The target is a bacterial ParA family protein.

Target sequence: MRQKTKVVAFAGQKGGTGKTTVAVAFASNIHYLLRKKVLVIDVDSPQYSLWTYRNTELNQLNENKKLAKAFEKQRIETYPIINDTIISVPRILDEYRRSNEFDIIIIDTPGTVNIPGYKECLMAVDYIVTPLEAEDMSLTSNLEFISFIINDILNIHGSTLKNYFVFWNKIRKTTNKDFFVEVHKSLVENGINIMDALVEDRVDYQRNVCRSTLFPISSSHQNSGLGHLIKLISKEILKSSTK

Starting binder sequence: MSELDDELFDDFDDDTKEFVNEMKKVAKKYLGIDPTVLEINHLLLEMLYVGQDITQEQLIEMVMNIFEVGDLPEDIKKKLYKKMKKIFDEYLDS

Predicted complex (target, then binder):
Amino acid sequence: MRQKTKVVAFAGQKGGTGKTTVAVAFASNIHYLLRKKVLVIDVDSPQYSLWTYRNTELNQLNENKKLAKAFEKQRIETYPIINDTIISVPRILDEYRRSNEFDIIIIDTPGTVNIPGYKECLMAVDYIVTPLEAEDMSLTSNLEFISFIINDILNIHGSTLKNYFVFWNKIRKTTNKDFFVEVHKSLVENGINIMDALVEDRVDYQRNVCRSTLFPISSSHQNSGLGHLIKLISKEILKSSTK
Amino acid sequence: MSELDDELFDDFDDDTKEFVNEMKKVAKKYLGIDPTVLEINHLLLEMLYVGQDITQEQLIEMVMNIFEVGDLPEDIKKKLYKKMKKIFDEYLDS
């Protein structure tokens, strides 16, 4: 395999749980369905909620002896989730890029950008995936973050960032359609890389059917907005991958 | 895809290989298709997630979504459920 490791950060100034759901769903689908070697790095010190959640899932799995035996028997390894400080990320990524052990490394960043090492973390990845919400206060924060990516990370000396991808998140049937269409049109006219996917505001996205680190998202959701987004991200990041 | 499919099959233990082969037989007989090892692995993972309390409606929805087949006659759904549930239960007990 000559494919170089790809590093993807799921990042945003707000909306952390929605972002984390997409990151986990992407990691799990890529690993279990596309059979890519995945590493997840949890840099949300000191809680490390994603790393902790994996351990909770493993404990629950082991409480069902038949399921635990079956999981072990099929030899489908879970992808590793490690924790570390966000400041360590550039060094860690340099080591993993040299070893080329993984197909994809996924970083779920904290919901606050005002911490030491945050910019340097984003400068060390290949791709950033970031949400955009159609709620007034969230939208302003999201747009400021997109501007930060474009002006302060992309194509800056020392940055490895190749591209970024924006997706609409938490879209409801009651969302103001005129406002949404106007904002979307403006973003496209200004050359913002916005993906052709809409992630709905659905309770199921916060449940194990869509947020498990041990299983891909439910087959019933593979064609939902979340499933479609994951397919689009996969296509953009893995498109040079064959076989 | 065919290389990955063969590699995945070869890496499975004997019980998982039997699960795959039995599922291929059932899919051929009742659906007229030959699902890939990757598709059957996807089905196995989802059946493991749900467990032994899996209902006919749940299993048929998985099959339709994963194997990309359209809605099925009720008698076919019942036969598929019976056969696939038995294969799964035997896999868990093996």

All structures and effects described here come from computation, and none was measured by experiment.

## Mutant 1: N65L/D93Q

N65L/D93Q is predicted to impair binding, so the starting design remains the incumbent. In binder helix 4, Leu65 keeps the contact of Asn65 with target Ser219 and adds Ser220. In helix 5, however, neutral Gln93 gives up the salt bridge of Asp93 to target Lys66, and binder Tyr49 loses a hydrogen bond to the target Val209 backbone. The missing charge pair is a plausible cause, although neither substitution is tested alone.

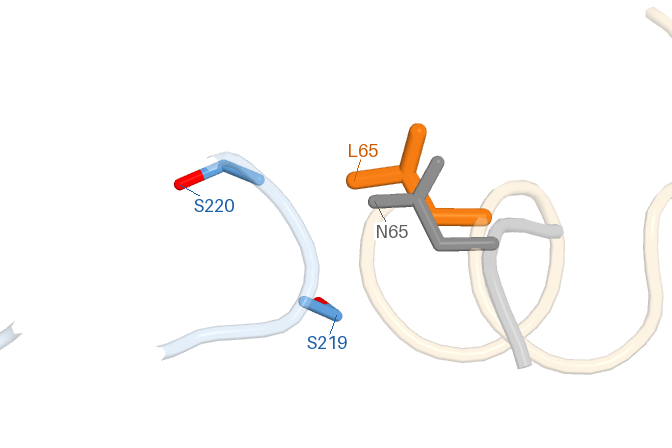
N65L beside target Ser219 and Ser220, with the old side chain in gray, the new one in orange and target residues in blue. Only one of the repeated predictions is pictured each time, with dashes for its possible hydrogen bonds; a bond that most other predictions lack is treated as absent in the text.

## Mutant 2: D15G/L48M

With D15G/L48M, the modelled interface deteriorates. Glycine in helix 2 removes the salt bridge from Asp15 to target Lys73 and leaves only a glancing contact. In helix 3, Met48 reaches target Ala70 and Phe71 as well as Leu67, which Leu48 already touches, while binder Gln52 gains a hydrogen bond to target Lys66. These gains may be too small to offset the loss at Lys73.

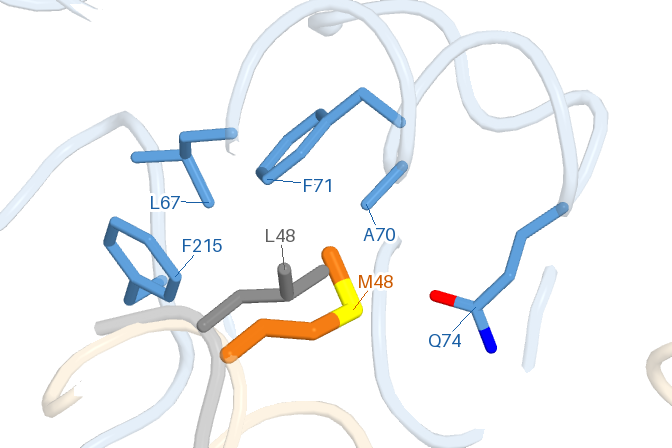
L48M with target Leu67, Ala70, Phe71, Gln74 and Phe215.

## Mutant 3: L8T

L8T increases predicted affinity and becomes the incumbent. Both side chains lie against target Arg35 from helix 1, and the smaller, polar threonine may be the better neighbor for a charged loop residue. Elsewhere, binder Tyr91 and Leu92 gain contacts with target Ala70 and Leu67, respectively, while binder Leu48 loses Leu67, so the benefit could be indirect.

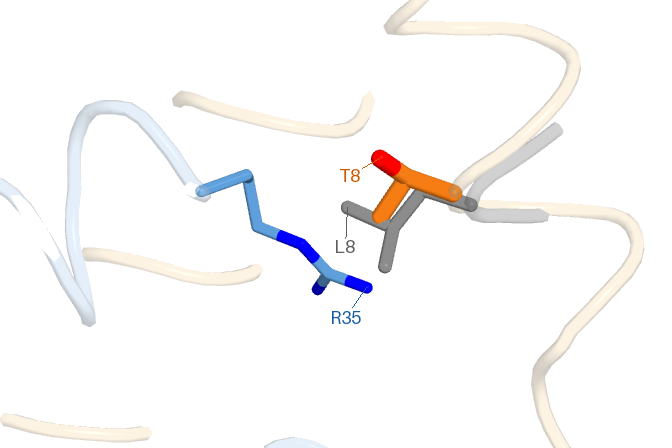
L8T next to target Arg35.

## Mutant 4: D6Q/H42Y/L45Q

The modelled interface improves greatly with D6Q/H42Y/L45Q, and all three substitutions are carried forward. In helix 3, His42 touches only target Leu33, whereas Tyr42 also meets Pro216, Ser219 and Gln222 and forms hydrogen bonds to the backbone of Ile217 and Ser219. Binder Gln45 retains the leucine's contact with target Pro216 and adds a hydrogen bond to Gln74. Position 6, in helix 1, has no lasting contact before or after.

Both new helix 3 side chains combine packing with hydrogen bonding, which probably suits this partly polar surface, but their contributions cannot be separated. Binder Asp13 also gains a main-chain hydrogen bond with target Lys73.

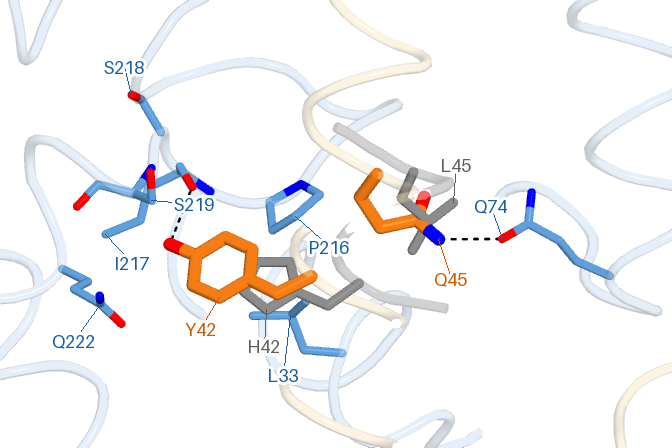
H42Y and L45Q among target Leu33, Gln74, Pro216, Ile217, Ser218, Ser219 and Gln222.

## Mutant 5: L48Q

L48Q is predicted to impair binding severely. In the incumbent, Leu48 is again in contact with target Leu67 and also rests on Ala70, but with glutamine the binder cannot be placed reliably. A polar amide is presumably a poor partner for this nonpolar patch on a target helix.

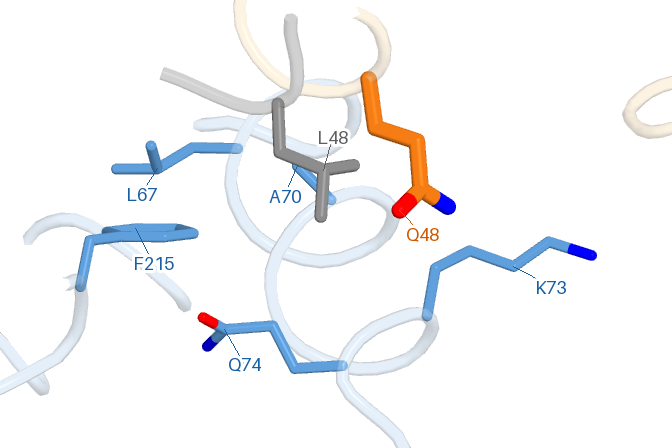
L48Q with target Leu67, Ala70, Lys73, Gln74 and Phe215.

## Mutant 6: E3G/D13Y/Y91A

Predicted affinity falls sharply with E3G/D13Y/Y91A, and no dependable complex emerges. Binder Glu3 has no stable target contact, but Asp13 in the first loop and Tyr91 in helix 5 both touch target Lys73 and hydrogen-bond to it through their main chains. Adding bulk at one site while removing it at the other may disturb that arrangement.

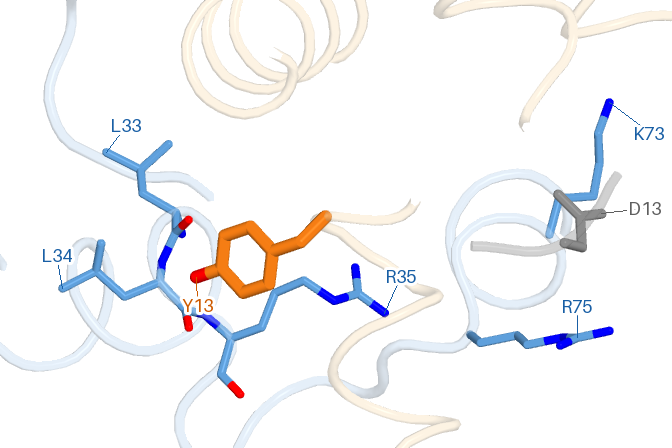
D13Y, laid onto the earlier design's pose, with target Leu33, Leu34, Arg35, Lys73 and Arg75.

## Mutant 7: Y91D

Y91D causes a large deterioration of the modelled interface. The binder shifts, and Asp91 forms a salt bridge and a backbone hydrogen bond with target Arg75 in place of the tyrosine's contacts with Lys73. Binder Asp13 and Asp15 also leave Lys73. New salt bridges from binder Glu7 to target Lys36 and from Asp13 to Arg75 do not compensate, suggesting that the tyrosine helps hold a more favorable position.

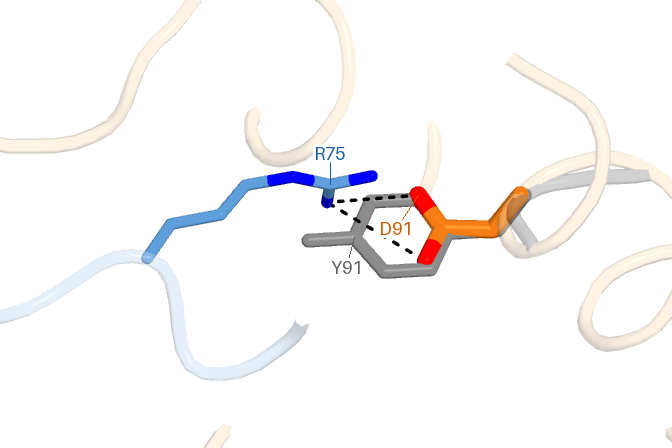
Y91D and target Arg75, with the old binder laid onto the new pose.

## Mutant 8: F12Y/Y91H

For F12Y/Y91H, predicted affinity decreases steeply. The binder again moves: Tyr12 in the first loop meets target Arg75, whereas Phe12 lies against Arg35 and Gln74, and His91 only grazes target Lys73. Binder Asp11 trades its salt bridge with Arg35 for one with Arg75. Either substitution could drive the move, although both are aromatic for aromatic.

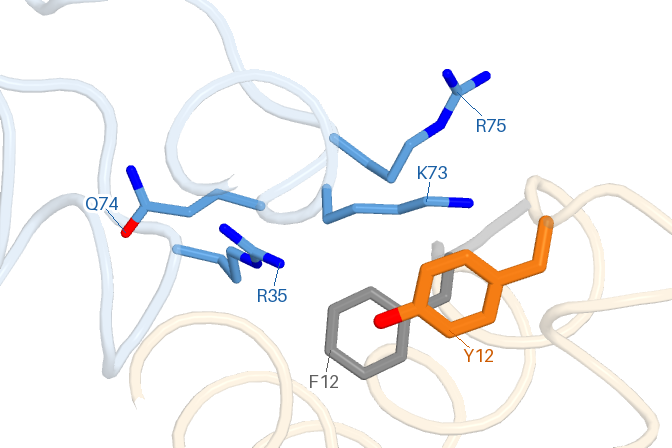
F12Y with target Arg35, Lys73, Gln74 and Arg75.

## Mutant 9: N41F

N41F is predicted to impair binding greatly. Asn41, in helix 3, hydrogen-bonds to the backbone of target Tyr32, which phenylalanine cannot do; the ring meets target Ile76 instead. Binder Phe12 also loses target Arg35, and Asp13 its main-chain bond with Lys73. The small amide appears to supply an anchor that hydrophobic contact does not replace.

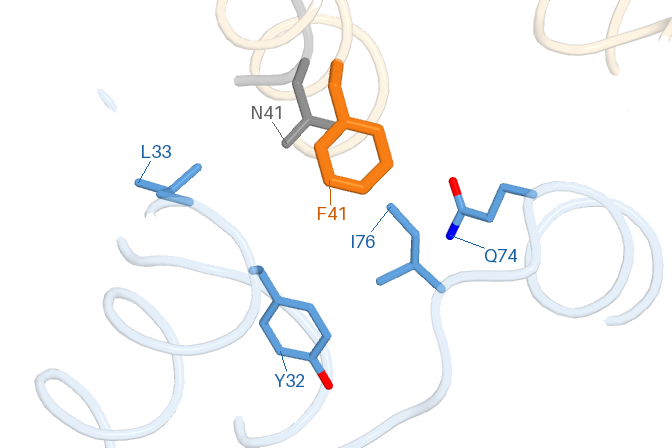
N41F with target Tyr32, Leu33, Gln74 and Ile76.

## Mutant 10: E46P/D93G/S94K

The modelled interface deteriorates severely with E46P/D93G/S94K, leaving the binder's position uncertain. The substitutions remove the side chains behind three polar interactions: Glu46 with target Ser218 and Ser219, Asp93 with Lys66, and the terminal Ser94 with Lys73. Proline may also distort helix 3, and Lys94 brings positive charge toward the target lysines, so no single cause stands out.

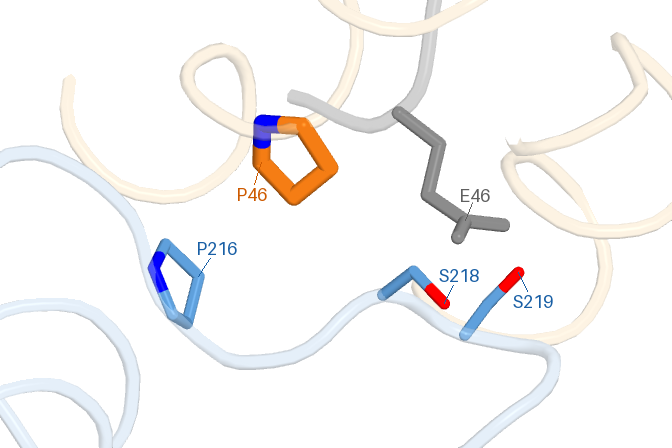
E46P with target Pro216, Ser218 and Ser219.

## Mutant 11: L4E/D11Q/E61N

L4E/D11Q/E61N lowers predicted affinity. In helix 1, Glu4 loses the leucine's contact with target Leu34, and Gln11 reduces the aspartate's salt bridge with Arg35 to a hydrogen bond. In helix 4, Asn61 drops a marginal contact with target Ser220. Binder Tyr42 also loses its bond to the Ser219 backbone. Several small losses may add up here.

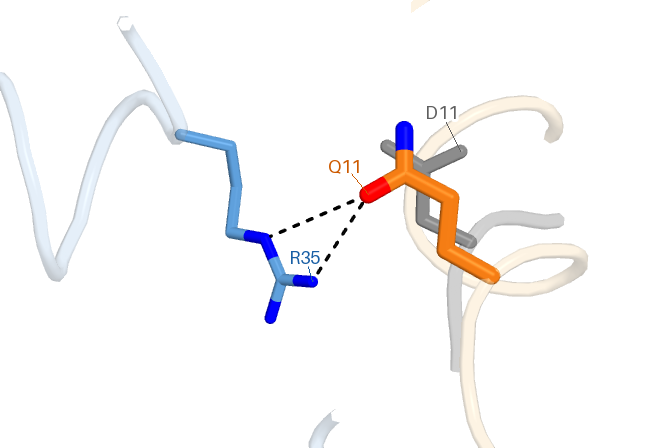
D11Q next to target Arg35.

## Mutant 12: D13G/D15E

D13G/D15E is predicted to improve binding and becomes the incumbent. Gly13 gives up the aspartate's packing against target Lys73 but keeps the main-chain hydrogen bond, which needs no side chain. Glu15 preserves both the negative charge and the contact with that lysine. Binder Thr16 gains contact with target Gln74 and Leu92 a backbone hydrogen bond to Lys73, while Leu4 loses its hold on Leu34. Glycine may let the loop settle better, though the longer glutamate could equally contribute.

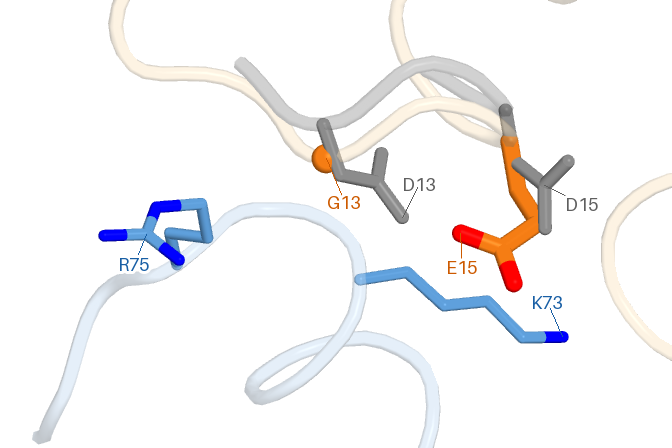
D13G and D15E with target Lys73 and Arg75.

## Mutant 13: L48Y/E61L/Y91M

With L48Y/E61L/Y91M, predicted affinity decreases markedly and no credible binding mode is found. Tyrosine may be too large for the site of Leu48 against target Leu67 and Ala70, while Met91 removes the ring beside Lys73. Both positions are already sensitive to single substitutions, making them likelier causes than Glu61, which merely brushes target Ser220.

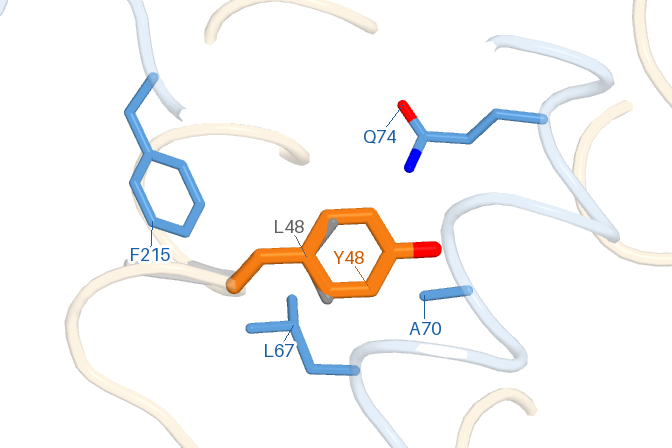
L48Y, laid onto the earlier design's pose, with target Leu67, Ala70, Gln74 and Phe215.

## Mutant 14: T16I/N41H/N65D

T16I/N41H/N65D is predicted to impair binding heavily and yields no trustworthy complex. All three original residues form hydrogen bonds: Thr16 in helix 2 to the backbone of target Lys73 and Gln74, Asn41 to the Tyr32 backbone, and Asn65 to Ser219 and Gln222. Isoleucine lacks the hydroxyl, histidine changes the donor geometry, and aspartate adds charge, any of which could contribute.

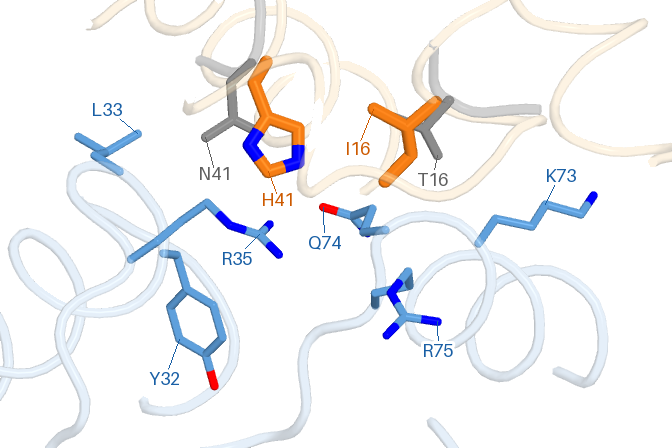
T16I and N41H, laid onto the earlier design's pose, with target Tyr32, Leu33, Arg35, Lys73, Gln74 and Arg75.

## Mutant 15: D11P/L44F/Y91L

A large drop in predicted affinity follows D11P/L44F/Y91L, with the binder's placement unresolved. Pro11 cannot form the salt bridge to target Arg35 and may disrupt the end of helix 1. Phe44 adds bulk in helix 3 where leucine meets target Gln74, and Leu91 again removes the ring next to Lys73. The effects cannot be apportioned.

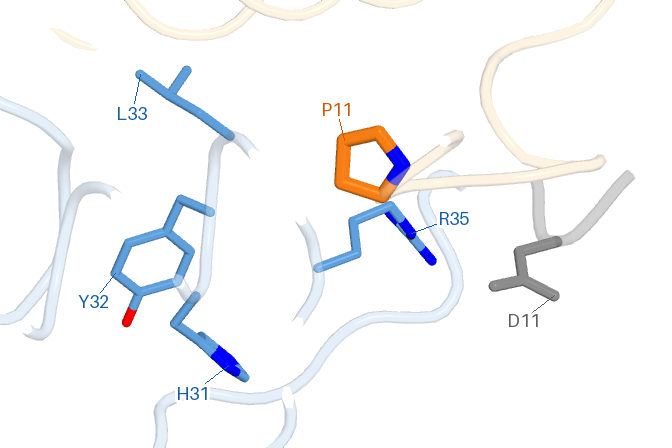
D11P, laid onto the earlier design's pose, with target His31, Tyr32, Leu33 and Arg35.

## Mutant 16: N41V

The modelled interface deteriorates with N41V. Valine makes only faint contact with target Tyr32 and cannot reproduce the asparagine's hydrogen bond to its backbone. Binder Tyr91 gains target Ala70, but Leu92 loses its bond to Lys73. The penalty is milder than with phenylalanine, consistent with a lost bond in both cases and an added cost of bulk for the ring.

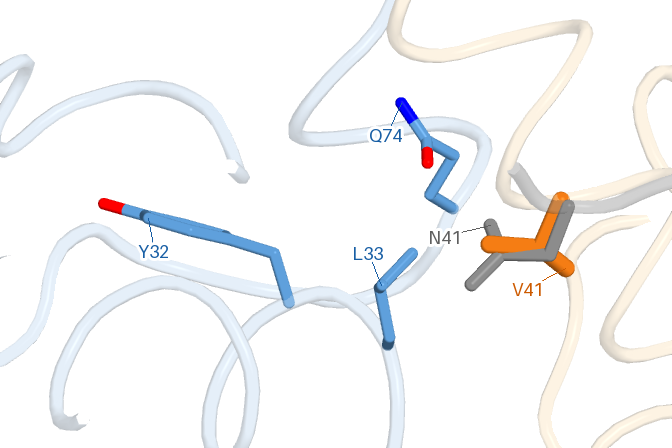
N41V with target Tyr32, Leu33 and Gln74.

## Mutant 17: L48I

L48I decreases predicted affinity. Isoleucine keeps target Ala70 but exchanges Leu67 for Phe215, and binder Leu92 loses its contacts with target Lys66 and Lys73. Because the two side chains are equal in size and similarly hydrophobic, shape appears to matter at this position as well.

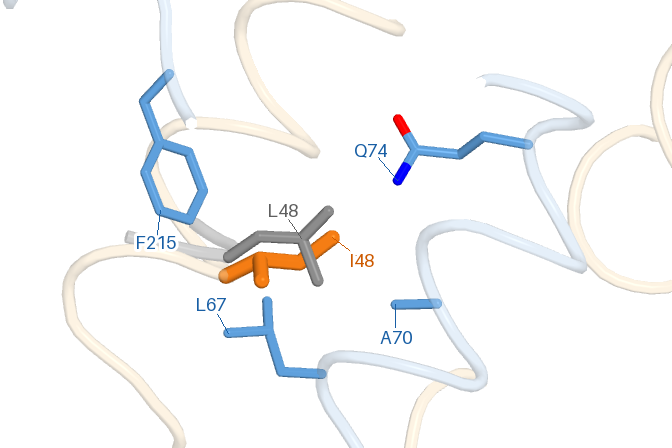
L48I with target Leu67, Ala70, Gln74 and Phe215.

## Mutant 18: L4F/L44H/I66L

L4F/L44H/I66L is predicted to weaken binding drastically, and no reliable arrangement of the chains results. Binder Leu4 is only marginally in contact with target Leu34, whereas Leu44 lies against Gln74 and Ile66, in helix 4, against Ser219. A polar ring at position 44 may fit poorly, but these modest contacts do not explain so large a loss.

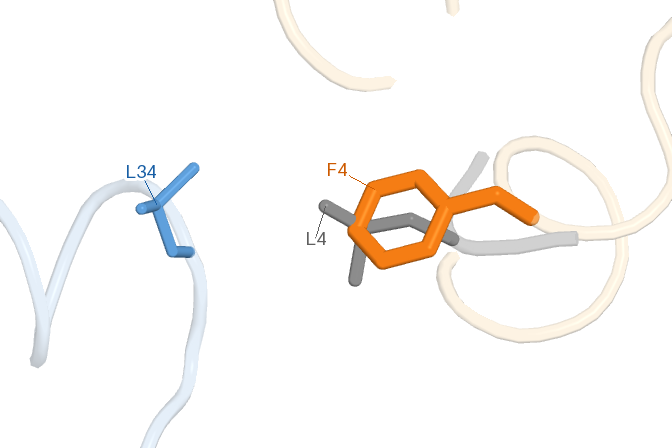
L4F, laid onto the earlier design's pose, beside target Leu34.

## What the predictions favor

The best design overall is mutant 12, which carries D6Q/L8T/D13G/D15E/H42Y/L45Q. Its interface is modelled with confidence, and it is predicted to bind far better than the starting design.

Final binder sequence: MSELDQETFDDFGDETKEFVNEMKKVAKKYLGIDPTVLEINYLLQEMLYVGQDITQEQLIEMVMNIFEVGDLPEDIKKKLYKKMKKIFDEYLDS

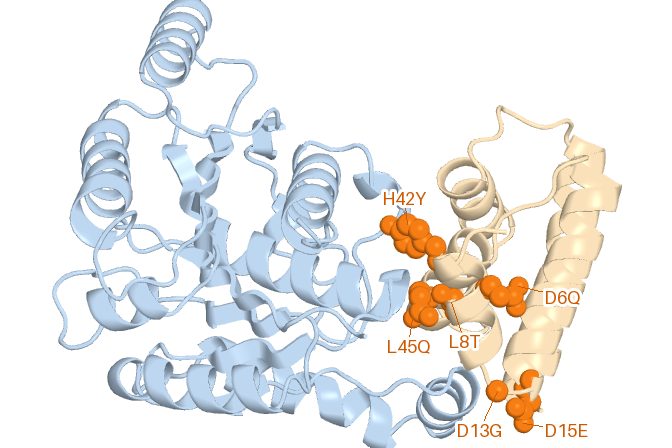
The final complex, with the target in pale blue, the binder in pale orange and side chains that differ from the start as orange spheres.

Along binder helix 3, the predictions favor a small hydrogen-bonding amide at position 41 for the target Tyr32 backbone, and leucine at 48 for Leu67 and Ala70. Single substitutions support both preferences. The largest gain comes with tyrosine at 42 and glutamine at 45, which join packing to hydrogen bonds at target Pro216 to Ser219 and at Gln74. Binder Glu46 and Asn65 add bonds to target Ser219, and Tyr49 covers Asn208, Val209 and Phe215, although their individual importance is not established.

Target Lys73 is the other focus, surrounded in the favored model by binder Gly13, Glu15, Thr16, Tyr91, Leu92 and Ser94, largely through hydrogen bonds involving a backbone. Every mutant lacking Tyr91 fares much worse. At target Arg35, threonine is preferred to leucine at binder position 8, alongside Phe12 and an acidic Asp11, while Asp93 supplies the negative charge for target Lys66.

The predictions argue against nonpolar residues at position 41, polar or reshaped ones at 48, and replacing Tyr91. Less certainly, they disfavor helical prolines and neutralizing the acidic partners of the target's basic residues. New salt bridges to target Arg75 bring no predicted benefit when they come with a shift away from Lys73.